Q: The target is a YbjN domain-containing protein from Gammaproteobacteria.

Target sequence: METFSEIAEFAREHFNAVHDEKFVLGLEIPTGREGRHQSVFLAEVKDDNDRRYLHLETTLGPLGQHDPLKVLRINLMLRVGYLAVGDLESVPFLKLCQNIDYRYLGQELLLETVRQLAEMGDEMEQTLTHGGDWF

Starting binder: GEEREVVVFREEIITKKGRPLTVTATAKITRLGDRYRVAVLVIVIGEEKTPLKYASAIVSEEELREYLEYARRLAEAIAEALK

A: The structures and binding outcomes that follow are all computed predictions, not measurements.

Q: What does the binder substitution Leu21→Ser do?

A: Leu21, on strand 2, rests against target Glu89. Predicted binding is about unchanged, so the starting design remains the parent. Serine loses the contact, but binder Thr15 and Lys17 reach Glu89 instead, which may compensate.

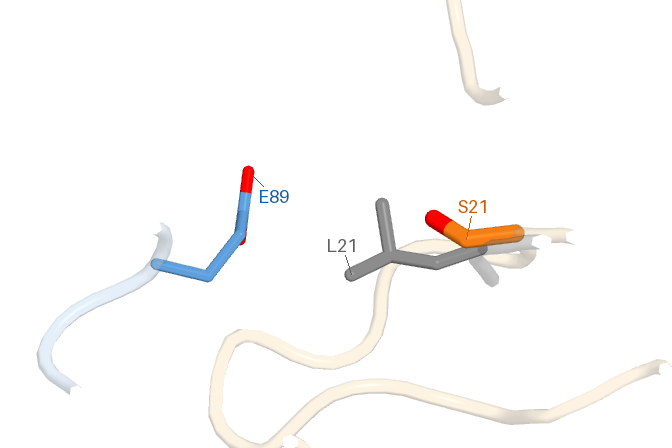
Leu21→Ser near target Glu89, with the old side chain gray, the new one orange and target residues blue. Throughout, dashed lines are the polar contacts of just the one model drawn; a bond that most other predictions lack is treated as absent in the text.

Q: And Leu74→Phe, in the binder's helix?

A: Leu74 has no lasting contact with the target. Phenylalanine comes out ahead in the prediction and joins the parent. Its ring lies against target Leu60, Gly61 and Phe135, apparently filling space that leucine leaves open.

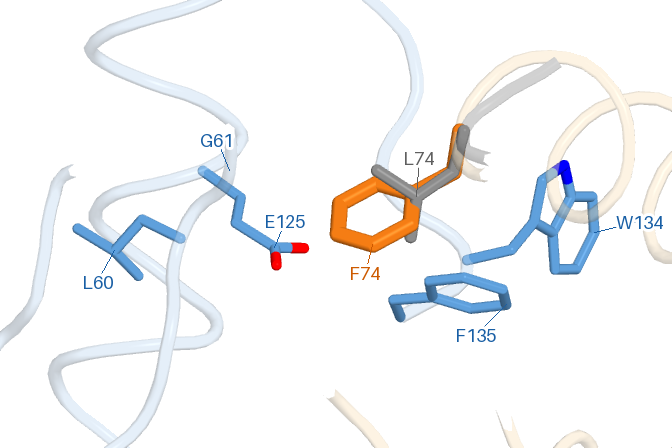
Leu74→Phe with target Leu60, Gly61 and Phe135.

Q: What about Lys53→Ile, on strand 4?

A: Lys53 hydrogen-bonds to the target's Gln38 and Thr59 backbone, forms a salt bridge with its Glu125 and touches its Phe135. The substitution is predicted to be very damaging, and lysine stays. No reliable bound arrangement emerges, plausibly because isoleucine offers neither the charge nor the hydrogen-bond donor.

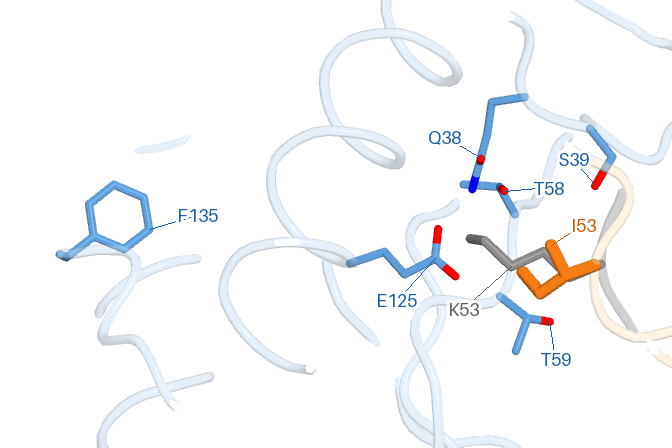
Lys53→Ile with target Gln38, Thr59 and Glu125.

Q: How does Lys53→Ala fare?

A: It replaces the same polar contacts, falls far behind the parent in the prediction and is dropped. Again the binder cannot be placed with confidence. Since a small residue fares like a branched one, losing lysine's long, charged side chain is a likelier cause than crowding.

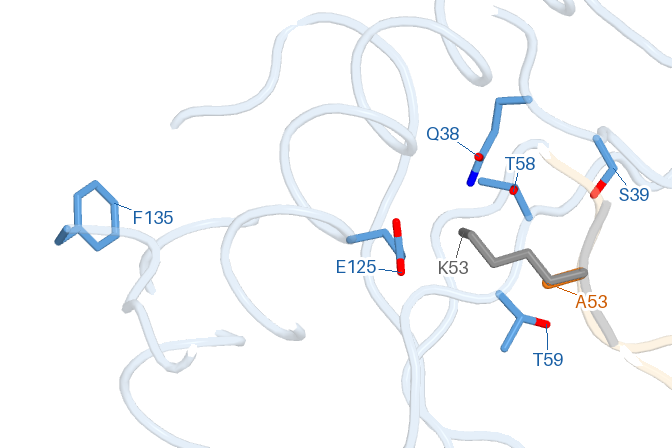
Lys53→Ala with target Gln38, Thr59 and Glu125.

Q: What happens with Ser56→Leu?

A: Ser56, on strand 4, pairs backbone to backbone with target His37 and makes a further hydrogen bond to it. Leucine is expected to hurt badly and is not kept. The modeled complex becomes uncertain; a bulky nonpolar group may disrupt the pairing between strands.

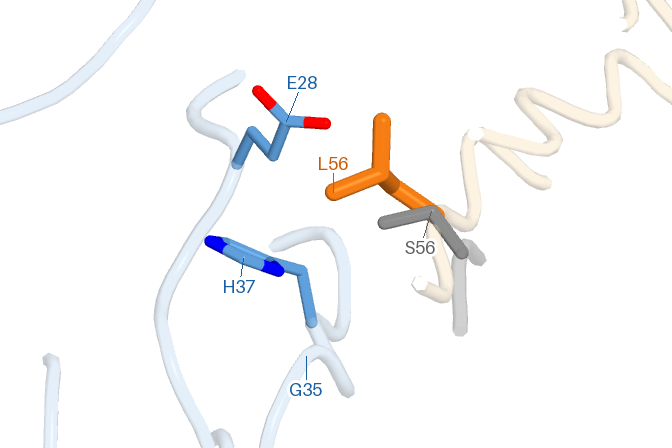
Ser56→Leu beside target Glu28, Gly35 and His37.

Q: And Phe74→Val?

A: The parent's ring touches target Leu60, Gly61 and Phe135. Predicted binding is greatly reduced, so Phe74 stays. Valine only grazes target Glu125 and Thr129, and seems too short to reach the ring's partners.

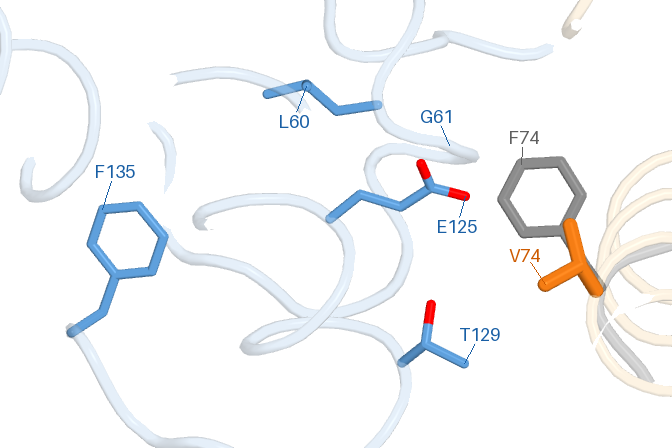
Phe74→Val among target Leu60, Gly61, Glu125, Thr129 and Phe135.

Q: What does the round with Ala55→Ser show?

A: Ala55, on strand 4, sits against target Phe135. Serine is predicted to be tolerated, though it is not adopted. It brushes target His37 and Gln38, while binder Lys53 loses its bond to the target's Thr59 backbone. Staying small may be enough here.

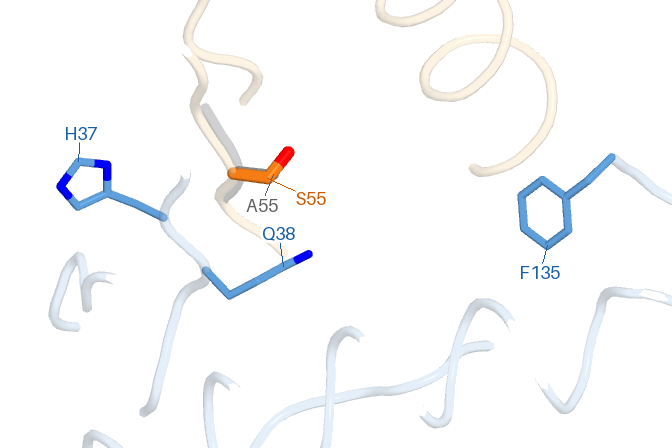
Ala55→Ser with target His37, Gln38 and Phe135.

Q: How about Phe74→Met?

A: A flexible chain replaces the ring lying against target Leu60, Gly61 and Phe135. It comes out far behind in the prediction and is set aside. Methionine makes only glancing contact with target Glu125, suggesting that the ring's shape matters beyond its hydrophobicity.

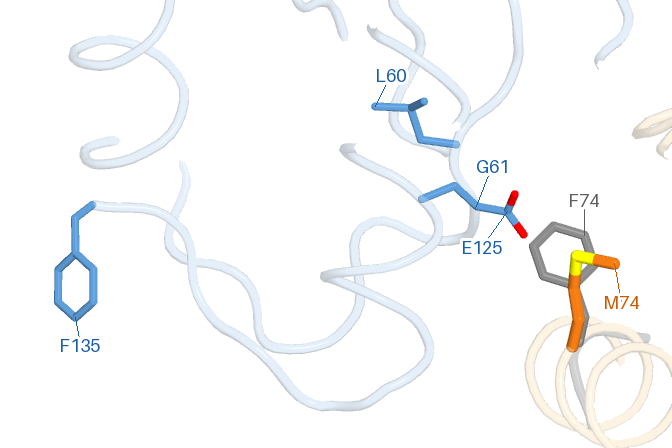
Phe74→Met with target Leu60, Gly61, Glu125 and Phe135.

Q: And Phe74→Lys?

A: The same ring contacts are at stake. Lysine is expected to hurt, though less than valine or methionine, and the parent stands. It forms a salt bridge with target Glu125, and binder Ile58 gains a backbone hydrogen bond to target Gly35. These may partly offset the missing ring.

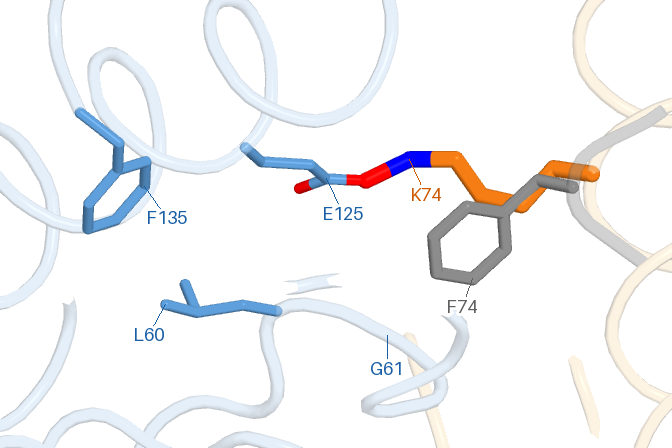
Phe74→Lys with target Leu60, Gly61, Glu125 and Phe135.

Q: What about Val42→Phe, on strand 3?

A: Val42 does not consistently touch the target. Predicted binding is improved, and this variant becomes the parent. Phe42 makes no lasting contact either, although binder Lys53 now also presses against target Glu125. The contacts do not clearly explain the gain.

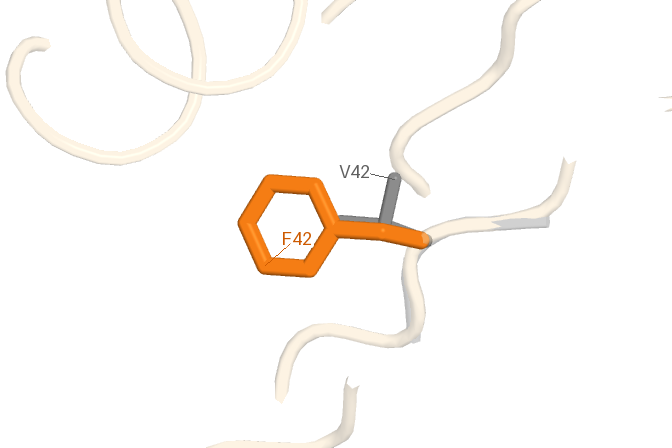
Val42→Phe, with no target residue near enough to show.

Q: What does Leu21→Ala do?

A: It shortens the side chain resting on target Glu89. The variant falls behind in the prediction, so Leu21 remains. Alanine loses that contact, and binder Arg19 loses its salt bridge to Glu89, despite new contacts nearby. That bridge survives with serine in the earlier parent, which may explain the difference.

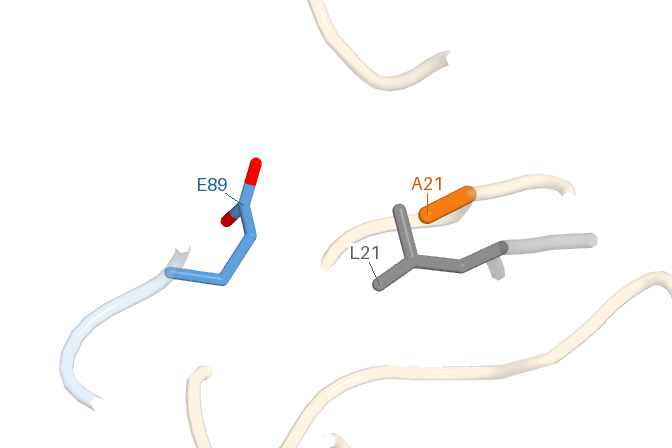
Leu21→Ala beside target Glu89.

Q: And Leu82→Lys, near the end of the helix?

A: Leu82 nestles against target Leu88, Val91 and Phe93. Lysine is predicted to be highly damaging and is not carried forward. The binder has no dependable placement, probably because burying a charge in this hydrophobic patch is costly.

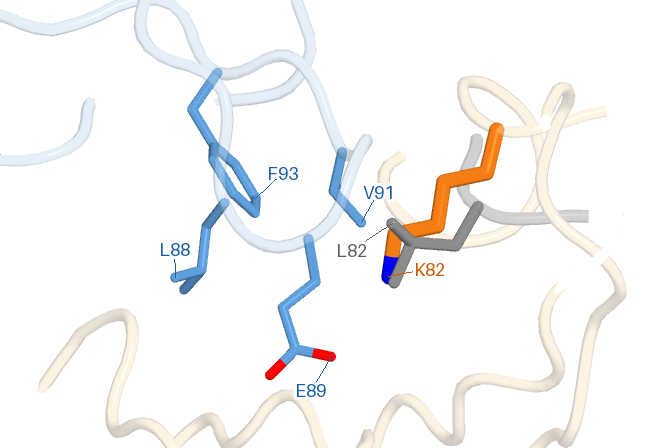
Leu82→Lys with target Leu88, Val91 and Phe93.

Q: How does Leu41→Asp fare?

A: Binder Leu41, on strand 3, has no regular partner on the target. Aspartate comes out far ahead in the prediction and enters the parent. It hydrogen-bonds to target His19, so the gain plausibly comes from giving that histidine an acceptor, which leucine's side chain cannot be.

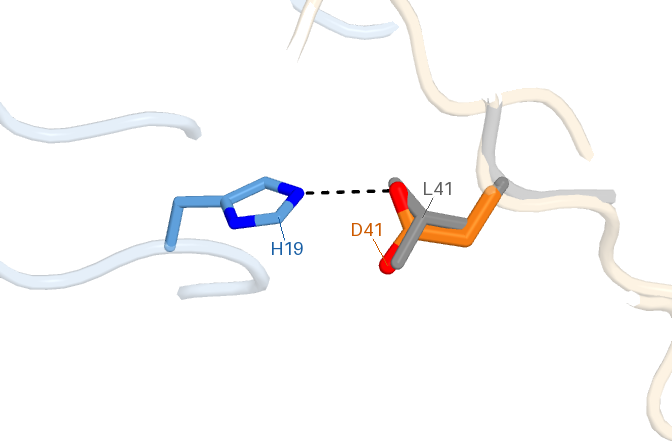
Leu41→Asp beside target His19.

Q: What about Lys17→Leu, in a binder loop?

A: Lys17 hydrogen-bonds to target Ser90. Predicted binding is essentially unchanged, and lysine is retained. Leucine leans on target Glu89 and Ser90, while binder Thr15 gains a hydrogen bond to Glu89, perhaps an even trade.

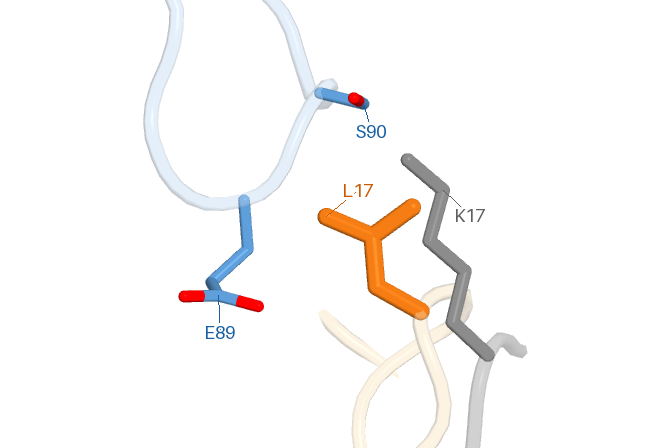
Lys17→Leu with target Glu89 and Ser90.

Q: And Pro51→Ser?

A: Pro51, on strand 4, lies against target His19 and Phe41. Predicted binding is reduced, so proline stays. Serine keeps both contacts and adds a hydrogen bond to His19, so the contacts do not explain the loss. Proline's rigidity may matter.

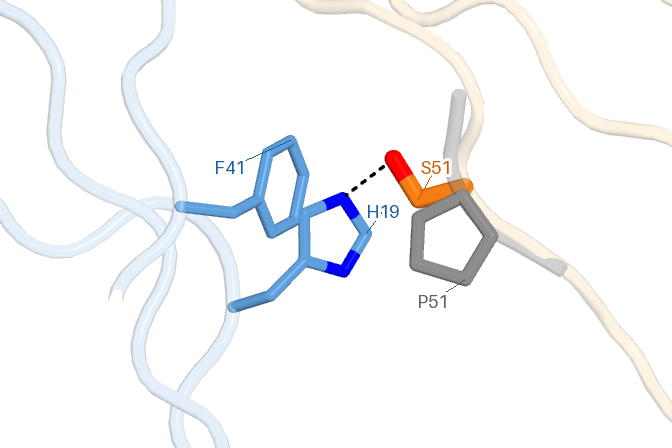
Pro51→Ser with target His19 and Phe41.

Q: What happens in the round with Tyr54→Val?

A: Tyr54, on strand 4, covers target Val18 and Glu28 while its backbone bonds to target Ser39. Valine is expected to hurt and is left out. It preserves the backbone bonds and the Val18 contact but misses Glu28, suggesting that tyrosine's reach contributes.

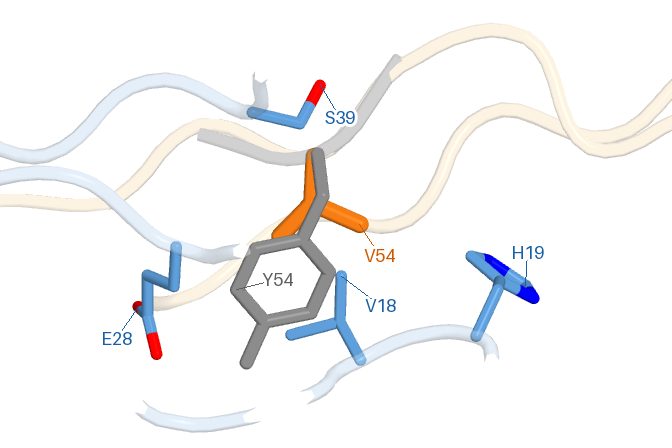
Tyr54→Val with target Val18, Glu28 and Ser39.

Q: How about Tyr70→His, in the helix?

A: Tyr70 hydrogen-bonds to target Glu125 and also touches its Thr129 and His130. Histidine comes out about level in the prediction, leaving the parent as it is. It keeps the hydrogen bond and meets target Gln126, Thr129 and His130, so either polar ring seems to serve.

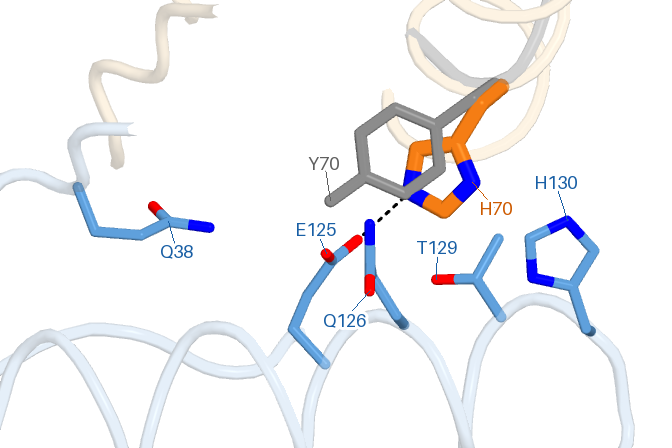
Tyr70→His with target Glu125, Gln126, Thr129 and His130.

Q: And Lys17→Arg?

A: The parent's lysine bonds to target Ser90. Arginine is predicted to be tolerated, without displacing the parent. It makes the same bond, as seems natural for another long, positive donor, though binder Tyr70 loses contact with target His130.

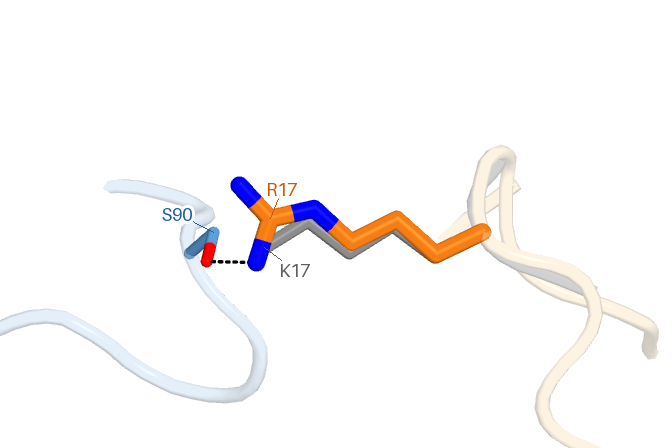
Lys17→Arg beside target Ser90.

Q: What does Leu52→Ser do?

A: Leu52, on strand 4, touches target Leu88, and its backbone bonds to target Thr59. Predicted binding drops sharply, so leucine stays. Serine keeps the backbone bond but loses Leu88, and binder Lys53 loses its own bond to Thr59. Leucine probably covers the hydrophobic patch and helps seat the strand.

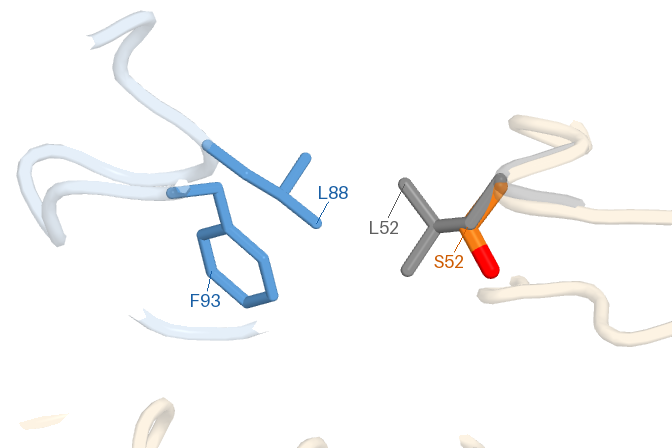
Leu52→Ser with target Leu88 and Phe93.

Q: Which design is best overall?

A: The one carrying Leu41→Asp/Val42→Phe/Leu74→Phe. It comes out far ahead of the start in the prediction, with a confidently modeled interface.

Its sequence: GEEREVVVFREEIITKKGRPLTVTATAKITRLGDRYRVAVDFIVIGEEKTPLKYASAIVSEEELREYLEYARRFAEAIAEALK

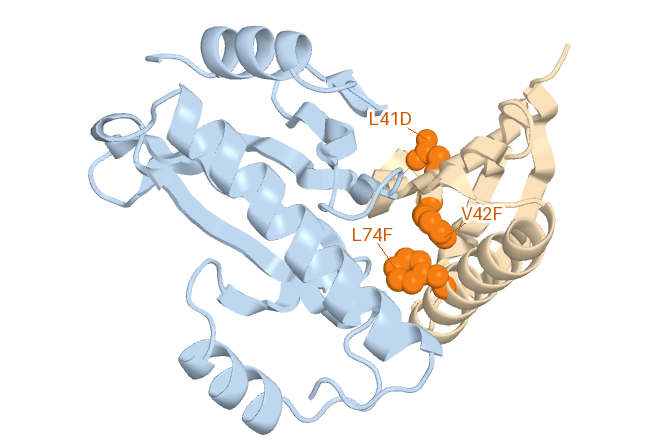
The final complex, with the target pale blue, the binder pale orange and the side chains that differ from the start as orange spheres.

Q: What does this target want from a binder?

A: The predictions favor a strand that pairs its backbone with target Ser39, His37 and Gly35, through binder positions 54, 56 and 58. Along it, they prefer proline at 51, hydrophobic leucine at 52, lysine at 53 reaching target Gln38, Thr59 and Glu125, tyrosine over valine at 54, and small, polar serine at 56.

On the binder's helix, they favor phenylalanine at 74 against target Leu60 and Gly61, and leucine at 82 against target Leu88, Val91 and Phe93. On strand 3, they reward aspartate at 41 facing target His19 and, for unclear reasons, phenylalanine at 42.

Binder positions 17, 55 and 70 accept the alternatives tried, while shortening Leu21 gives mixed results. The predictions weigh most heavily against removing Lys53, placing a bulky nonpolar residue at 56, trading the ring at 74 for valine or methionine, and putting polar or charged side chains at 52 or 82.